# Designing a helical binder for an anti-sigma factor antagonist

An exposed leucine sits in the middle of the binding site on this target, an anti-sigma factor antagonist from a Bacillota bacterium. Small and nonpolar side chains surround it, with charged ones farther out.

Target sequence: MIINAEKIGTAIVARIQGELDMANADQLRASIDEKLDQYETIRDVYLICDAVPFIDSSGLAVLLGRYRKLEERGGKLFIANPSPQARRVMELSGLSKLVGICDNWNPADLQQRGVTNG

Starting minibinder, 73 residues: NKEEDGMTEKEAKEAIKSLKKQIIELAKKFGGYSDILISFVDNFIKEFKKDGESPKNFVRSLRKLKKEIEDMQ

Backbone model:
Amino acid sequence: MIINAEKIGTAIVARIQGELDMANADQLRASIDEKLDQYETIRDVYLICDAVPFIDSSGLAVLLGRYRKLEERGGKLFIANPSPQARRVMELSGLSKLVGICDNWNPADLQQRGVTNG
Amino acid sequence: NKEEDGMTEKEAKEAIKSLKKQIIELAKKFGGYSDILISFVDNFIKEFKKDGESPKNFVRSLRKLKKEIEDMQ
Repeated sequence: MIINAEKIGTAIVARIQGELDMANADQLRASIDEKLDQYETIRDVYLICDAVPFIDSSGLAVLLGRYRKLEERGGKLFIANPSPQARRVMELSGLSKLVGICDNWNPADLQQRGVTNG
Repeated sequence: NKEEDGMTEKEAKEAIKSLKKQIIELAKKFGGYSDILISFVDNFIKEFKKDGESPKNFVRSLRKLKKEIEDMQ
């Protein structure tokens, strides 16, 4: 699994490539937690999931934990562009009631709110 | 990890039952979130049955979920 994360204002935007499963769920958890521990001003995390074809039970557990950690900081977890399988398991588990789900989302959507005319 | 590798299928199924109880008790400690967490745990277990994950792998997943909930406290 490949994770590319960047800070944009008070948000982390993480692009994820590969399945989110037992083999790599801990890698995702560690990557997000490192940024949250490094930057106390972070409120929201966007996980861009265009390239995540599959999420298993281990992946769901990690996502729940990240949701709660962000919620305690007054922020939210967003799952952007989930695959049909990822959306299905988040709906069946109830995680979709806790996290934000964004379709056709890209980092520029954050910059629309932060764009200054000068 | 090492513990699950030596586990029989019967032992794994018993561990799943025990872990469910432990996770539900942990979830009850979260006031306004307890109902949501309990529902998540129930659906999580149902999804394992549907997906056909091995009992040993599901024990690993439940221990991960338990740790995530413990870290919320």

All structures and changes in binding described here are computed predictions, not laboratory measurements.

The leucine is target L64, and at the start the binder touches it with L37 and F40 from helix 2 and M72 from helix 3. Each design adds substitutions to the current lead, and they carry forward only if it ranks better.

## The two helices around target S57 and A61

The first design combines F30L, F40I and E68Y, and it ranks better than the start. On helix 3, binder E68 gives up salt bridges to target R29 and R66. The tyrosine instead lies against target A25, D26 and V62 and hydrogen bonds to the side chain and backbone of D26, so a ring with a polar tip seems to suit this mixed surface.

Binder F40 reaches target L60, L64, S93 and L95, whereas I40 settles on target S57, L60 and A61. On helix 1, L30 keeps little of the phenylalanine's contact with target R68. The whole binder also shifts, so no single substitution can take the credit. All three enter the current lead.

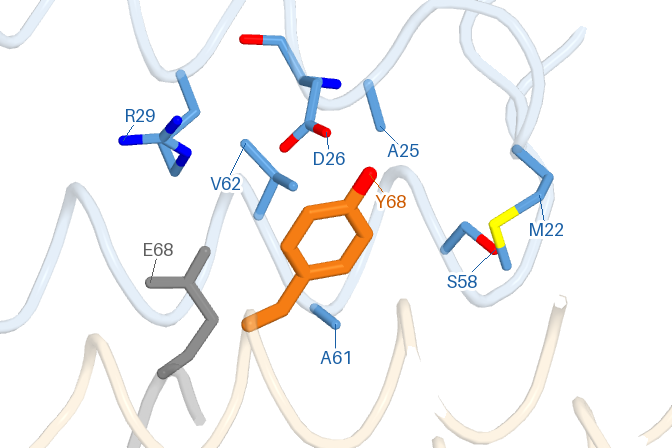
E68Y beside target A25, D26, R29 and V62, with the old side chain gray, the new one orange and target residues blue. Dashes in these pictures mark polar contacts in a single prediction; some don't hold up in repeat predictions, and the text doesn't count them.

With F44I and S61A, the design ranks far worse. In the lead, binder F44 rests on target M22 and S57, while binder S61 only grazes that methionine. The variant cannot be placed reliably on the target, leaving no new contacts to explain the drop.

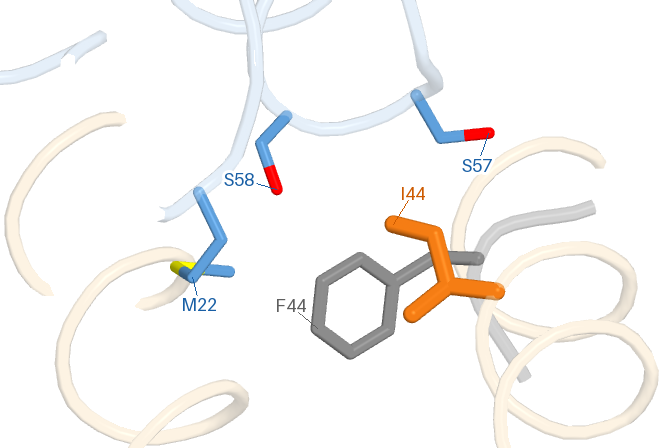
F44I overlaid on the earlier design's pose, near target M22, S57 and S58.

Pairing N43I with F44A ranks far better. Binder N43 hardly reaches target S57, but I43 packs against target V89 and S93, plausibly covering nonpolar surface that suits an amide poorly. Binder A44 loses target M22 and only brushes S57, so the ring is dispensable in this combination. Elsewhere, binder K64 regains a salt bridge to target D26. This design becomes the current lead.

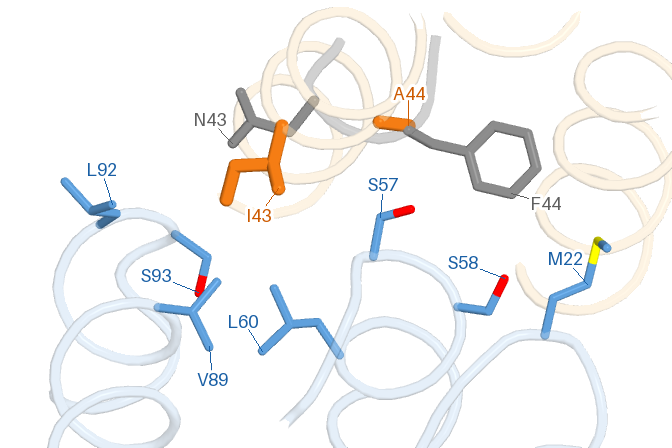
N43I and F44A with target M22, S57, V89, L92 and S93.

## From target S93 across to helix 3 of the binder

S39F, N57S and M72Y together rank far worse. The lead sets binder S39 against target S93, N57 lightly against target M22, and M72 across target L64, G65 and R68. No dependable pose emerges for the variant. Rigid rings may fit badly where a small serine or flexible methionine sits, but neither is tested alone.

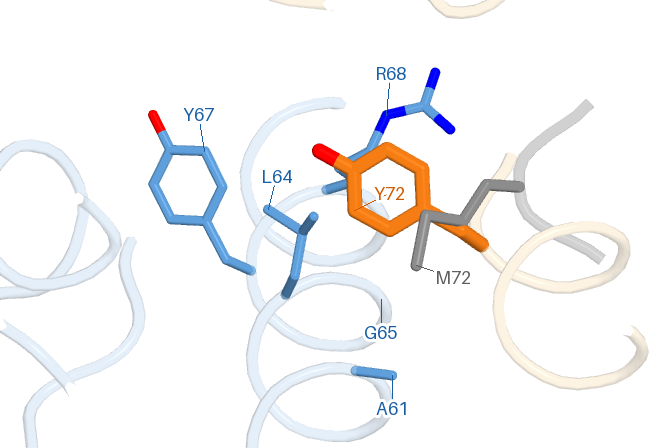
M72Y overlaid on the earlier design's pose, near target L64, G65 and R68.

The design carrying I40V, A44Y and R60Y also ranks far worse, and its placement is uncertain. Valine shortens the side chain that covers target S57 and L60, while tyrosines replace the alanine near target S57 and the arginine on target M22. Lost packing or new crowding could be responsible, although earlier leads do accommodate a ring at binder position 44.

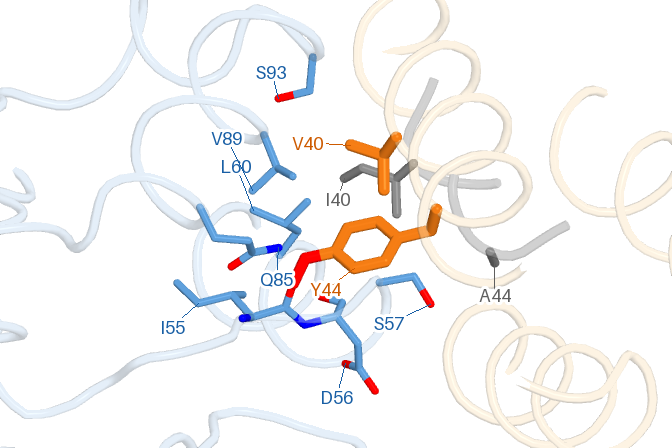
I40V and A44Y among target D56, S57, L60 and V89.

E47M, R60K and Y68L leave the ranking about the same. Binder M47 gives up hydrogen bonds to target S57, but it removes a negative charge beside target D56 and packs against that residue and target F54. Binder K60 keeps the arginine's contact with target M22. Binder L68 loses the hydrogen bonds to target D26 and lies on target S58, A61 and V62. Gains and losses may cancel, and the lead stays as it is.

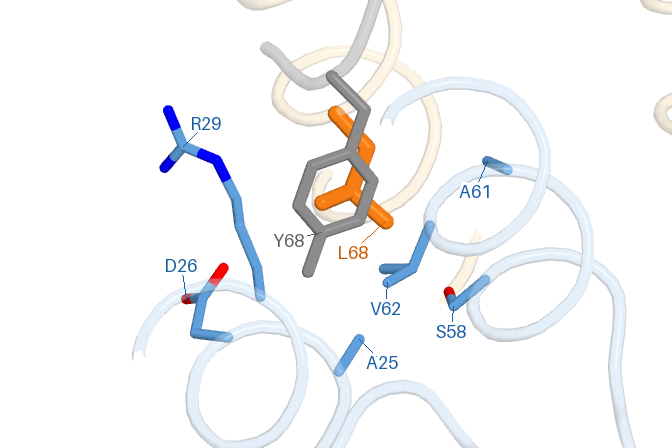
Y68L with target D26, S58, A61 and V62.

A design with S39N, I43L and K56R ranks roughly level with the lead and is not kept. Binder N39 adds a hydrogen bond to the backbone of target S93. Binder L43 still touches that serine but loses target V89, which may offset the new bond. Neither lysine nor arginine at binder position 56 has a lasting contact with the target.

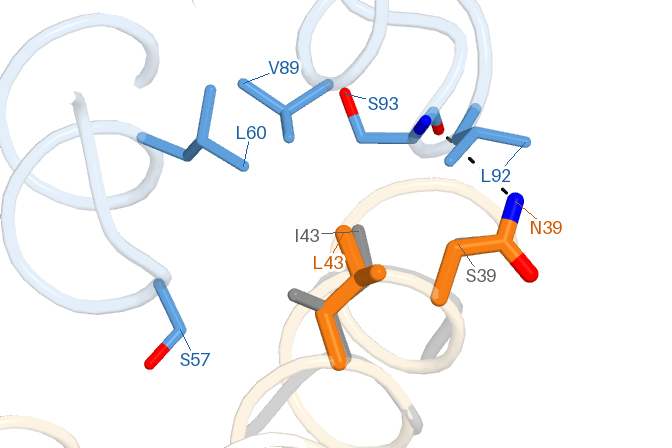
I43L and S39N near target V89, L92 and S93.

## The nonpolar patch at target L60, L64 and L98

Substituting Y33K, I36V and L65N gives a design that ranks far worse. In the lead, binder Y33 nestles among target L64, Y67, R68 and L98 and hydrogen bonds to target E71. Binder I36 covers target G94 and L98, while binder L65 makes only glancing contact. The variant has no trustworthy pose. A lysine could in principle pair with target E71, but it probably cannot replace the ring's broad packing surface.

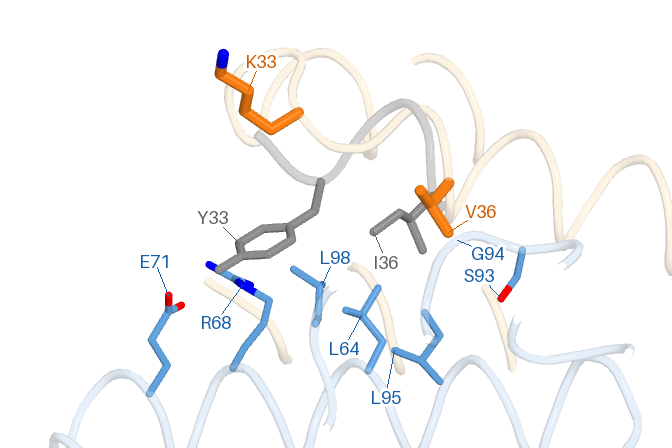
Y33K and I36V overlaid on the earlier design's pose, with target L64, R68, E71, G94 and L98.

Next come L37Y, I40S and S61A, which rank far worse and leave the binding geometry unresolved. Binder L37 and I40 normally put hydrocarbon against target L64 and L60, respectively. Tyrosine may be too bulky for the first spot, and serine too small and polar for the second.

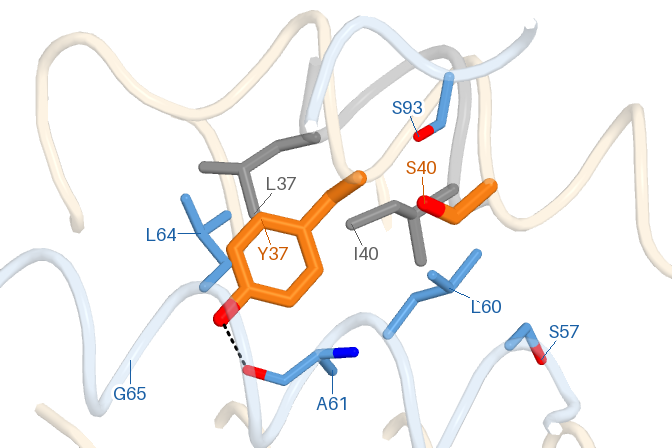
I40S and L37Y facing target S57, L60, A61 and L64.

When I40S is combined with S61K and M72S, the ranking is again far worse. The serines remove side chains that cover target L60 and L64, and the lysine brings length and charge near target M22. No reliable complex is predicted. Every design that shrinks binder I40 has fared badly, which suggests its bulk matters, though other substitutions always accompany the change.

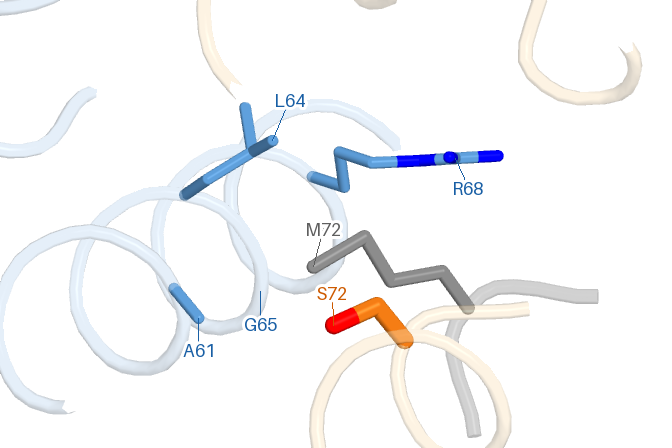
M72S beside target A61, L64, G65 and R68.

Y33R with L37M ranks far worse too. Both original residues touch target L64, and both replacements are long and flexible. Without a settled pose the reason is an inference: this surface may prefer the more defined shapes of tyrosine and leucine.

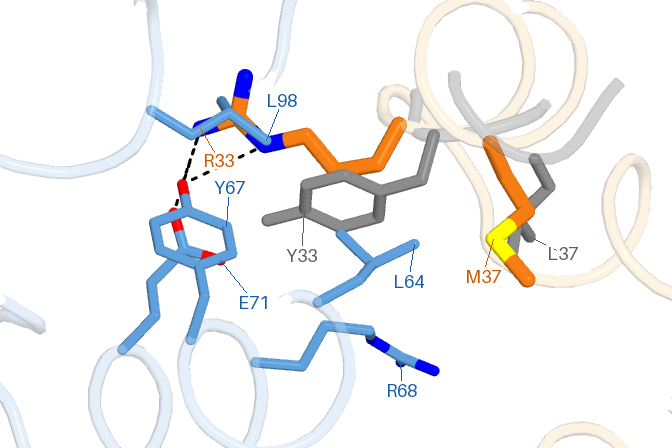
Y33R and L37M with target L64, Y67, R68, E71 and L98.

The combination of I36S, E47P and R60Q ranks far worse, with no clear placement on the target. It removes the isoleucine on target G94 and L98, the glutamate bonded to target S57 and the arginine on target M22. Proline also lacks a backbone amide hydrogen and may distort helix 2, so the damage could extend to the binder's fold.

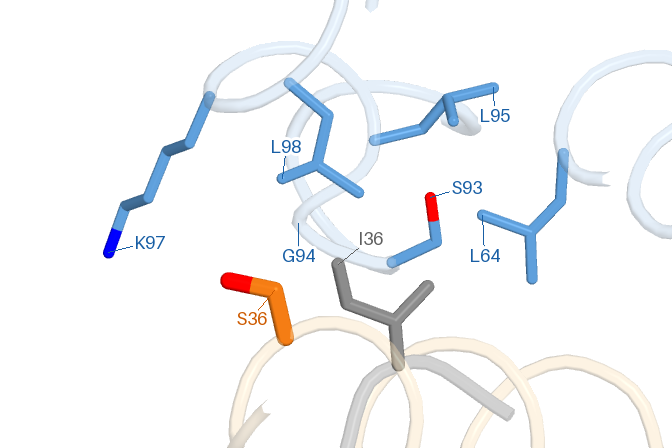
I36S near target L64, G94, L95 and L98.

## The charged rim at target E71 and R29

G32K, D35P and S39N make a design that ranks better. Binder G32, in the loop before helix 2, has no steady partner, whereas K32 forms a salt bridge with target E71. Binder N39 again bonds to the backbone of target S93, and binder I36 gains contact with target L64.

Binder position 35 stays off the target, but it lies near the start of helix 2, where proline is generally easier to accommodate. S39N has already appeared in a design that made no gain, so the lysine or proline may contribute, though neither is isolated. All three join the current lead.

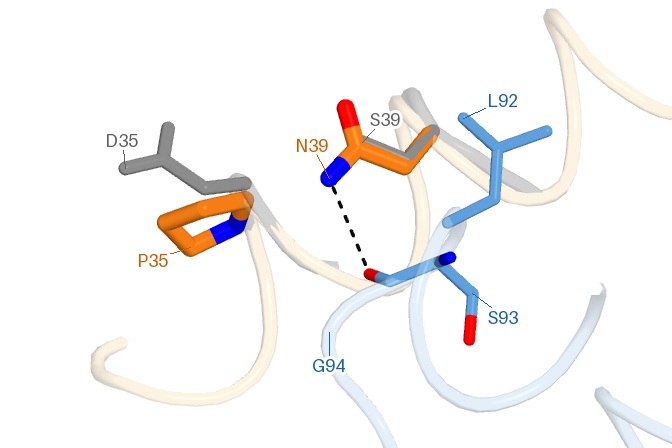
S39N and D35P with target L92, S93 and G94.

After K13E and D71E, the ranking is essentially unchanged, and neither is kept. Binder position 13, on helix 1, makes no stable contact with either charge. At binder position 71, the longer glutamate preserves the aspartate's salt bridge to target R29.

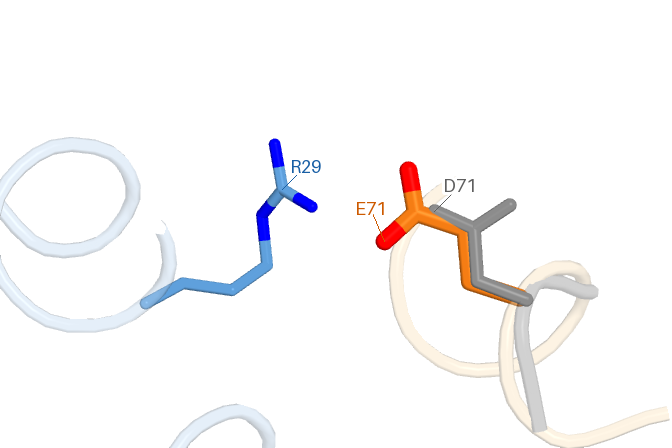
D71E beside target R29.

Y33H, E47I and S61N rank far worse than the lead. Binder H33 keeps the tyrosine's packing partners but hydrogen bonds to target R68 in place of target E71. Binder I47 loses the glutamate's contacts, including its hydrogen bonds to target S57, and binder I36 comes off target L64. Binder N61 packs more closely against target M22.

Since the earlier design with M47 loses the same bonds to target S57 without falling in rank, that loss alone is an incomplete explanation. The smaller ring at binder position 33 is another plausible cause.

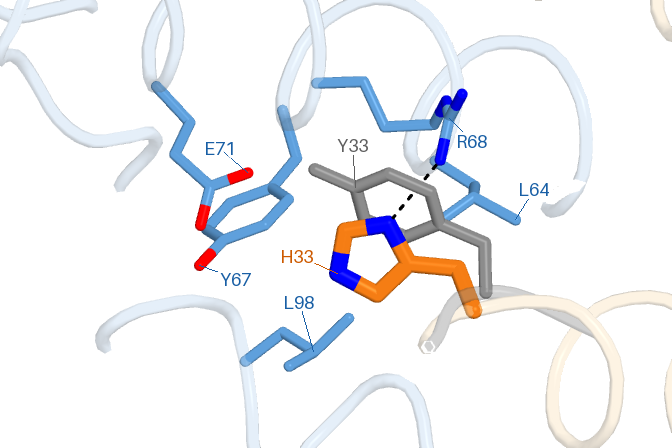
Y33H among target L64, Y67, R68, E71 and L98.

With E9D, S61G and D71E, the design ranks about even with the lead and does not replace it. Binder position 9 remains out of contact, G61 skims target M22 as the serine does, and binder E71 retains the salt bridge to target R29. Binder M72 trades contact with target R68 for target A61, with no evident net effect.

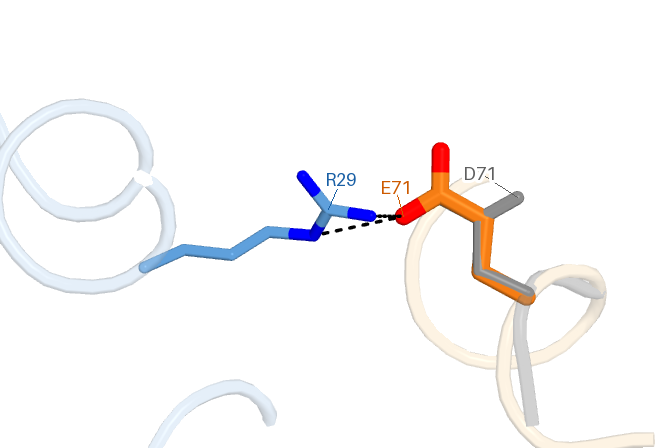
The D71E substitution and target R29.

## The interface as a whole

The best design overall is the lead produced by G32K, D35P and S39N, which also carries F30L, F40I, N43I, F44A and E68Y. It ranks far better than the start, and its interface is predicted with confidence.

Final sequence: NKEEDGMTEKEAKEAIKSLKKQIIELAKKLGKYSPILINIVDIAIKEFKKDGESPKNFVRSLRKLKKYIEDMQ

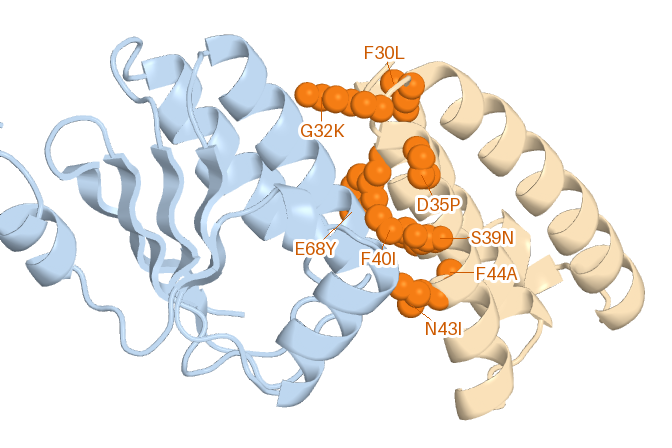
The final complex, with the target pale blue, the binder pale orange and side chains that differ from the start as orange spheres.

The predictions favor a strip of aliphatic side chains along binder helix 2: I36 and L37 around target L64, I40 on target S57, L60 and A61, and I43 on target V89, L92 and S93. They also favor tyrosine at binder position 33, packing between target L64, Y67, R68 and L98 while bonding to target E71. On helix 3, M72 covers target L64 and G65, and position 68 suits a large side chain over target A61 and V62. Tyrosine there adds hydrogen bonds, though a design with leucine ranks similarly.

Around this core, the favored design pairs binder K32 with target E71, binder K64 with target D26, and an acid at binder position 71 with target R29. Binder N39 and E47 supply hydrogen bonds to target S93 and S57, respectively.

The warnings all come from combined substitutions. With that caveat, the predictions argue against replacing binder Y33 or L37, shrinking I36, I40 or M72, placing rings at positions 39 and 72, and putting proline late in helix 2.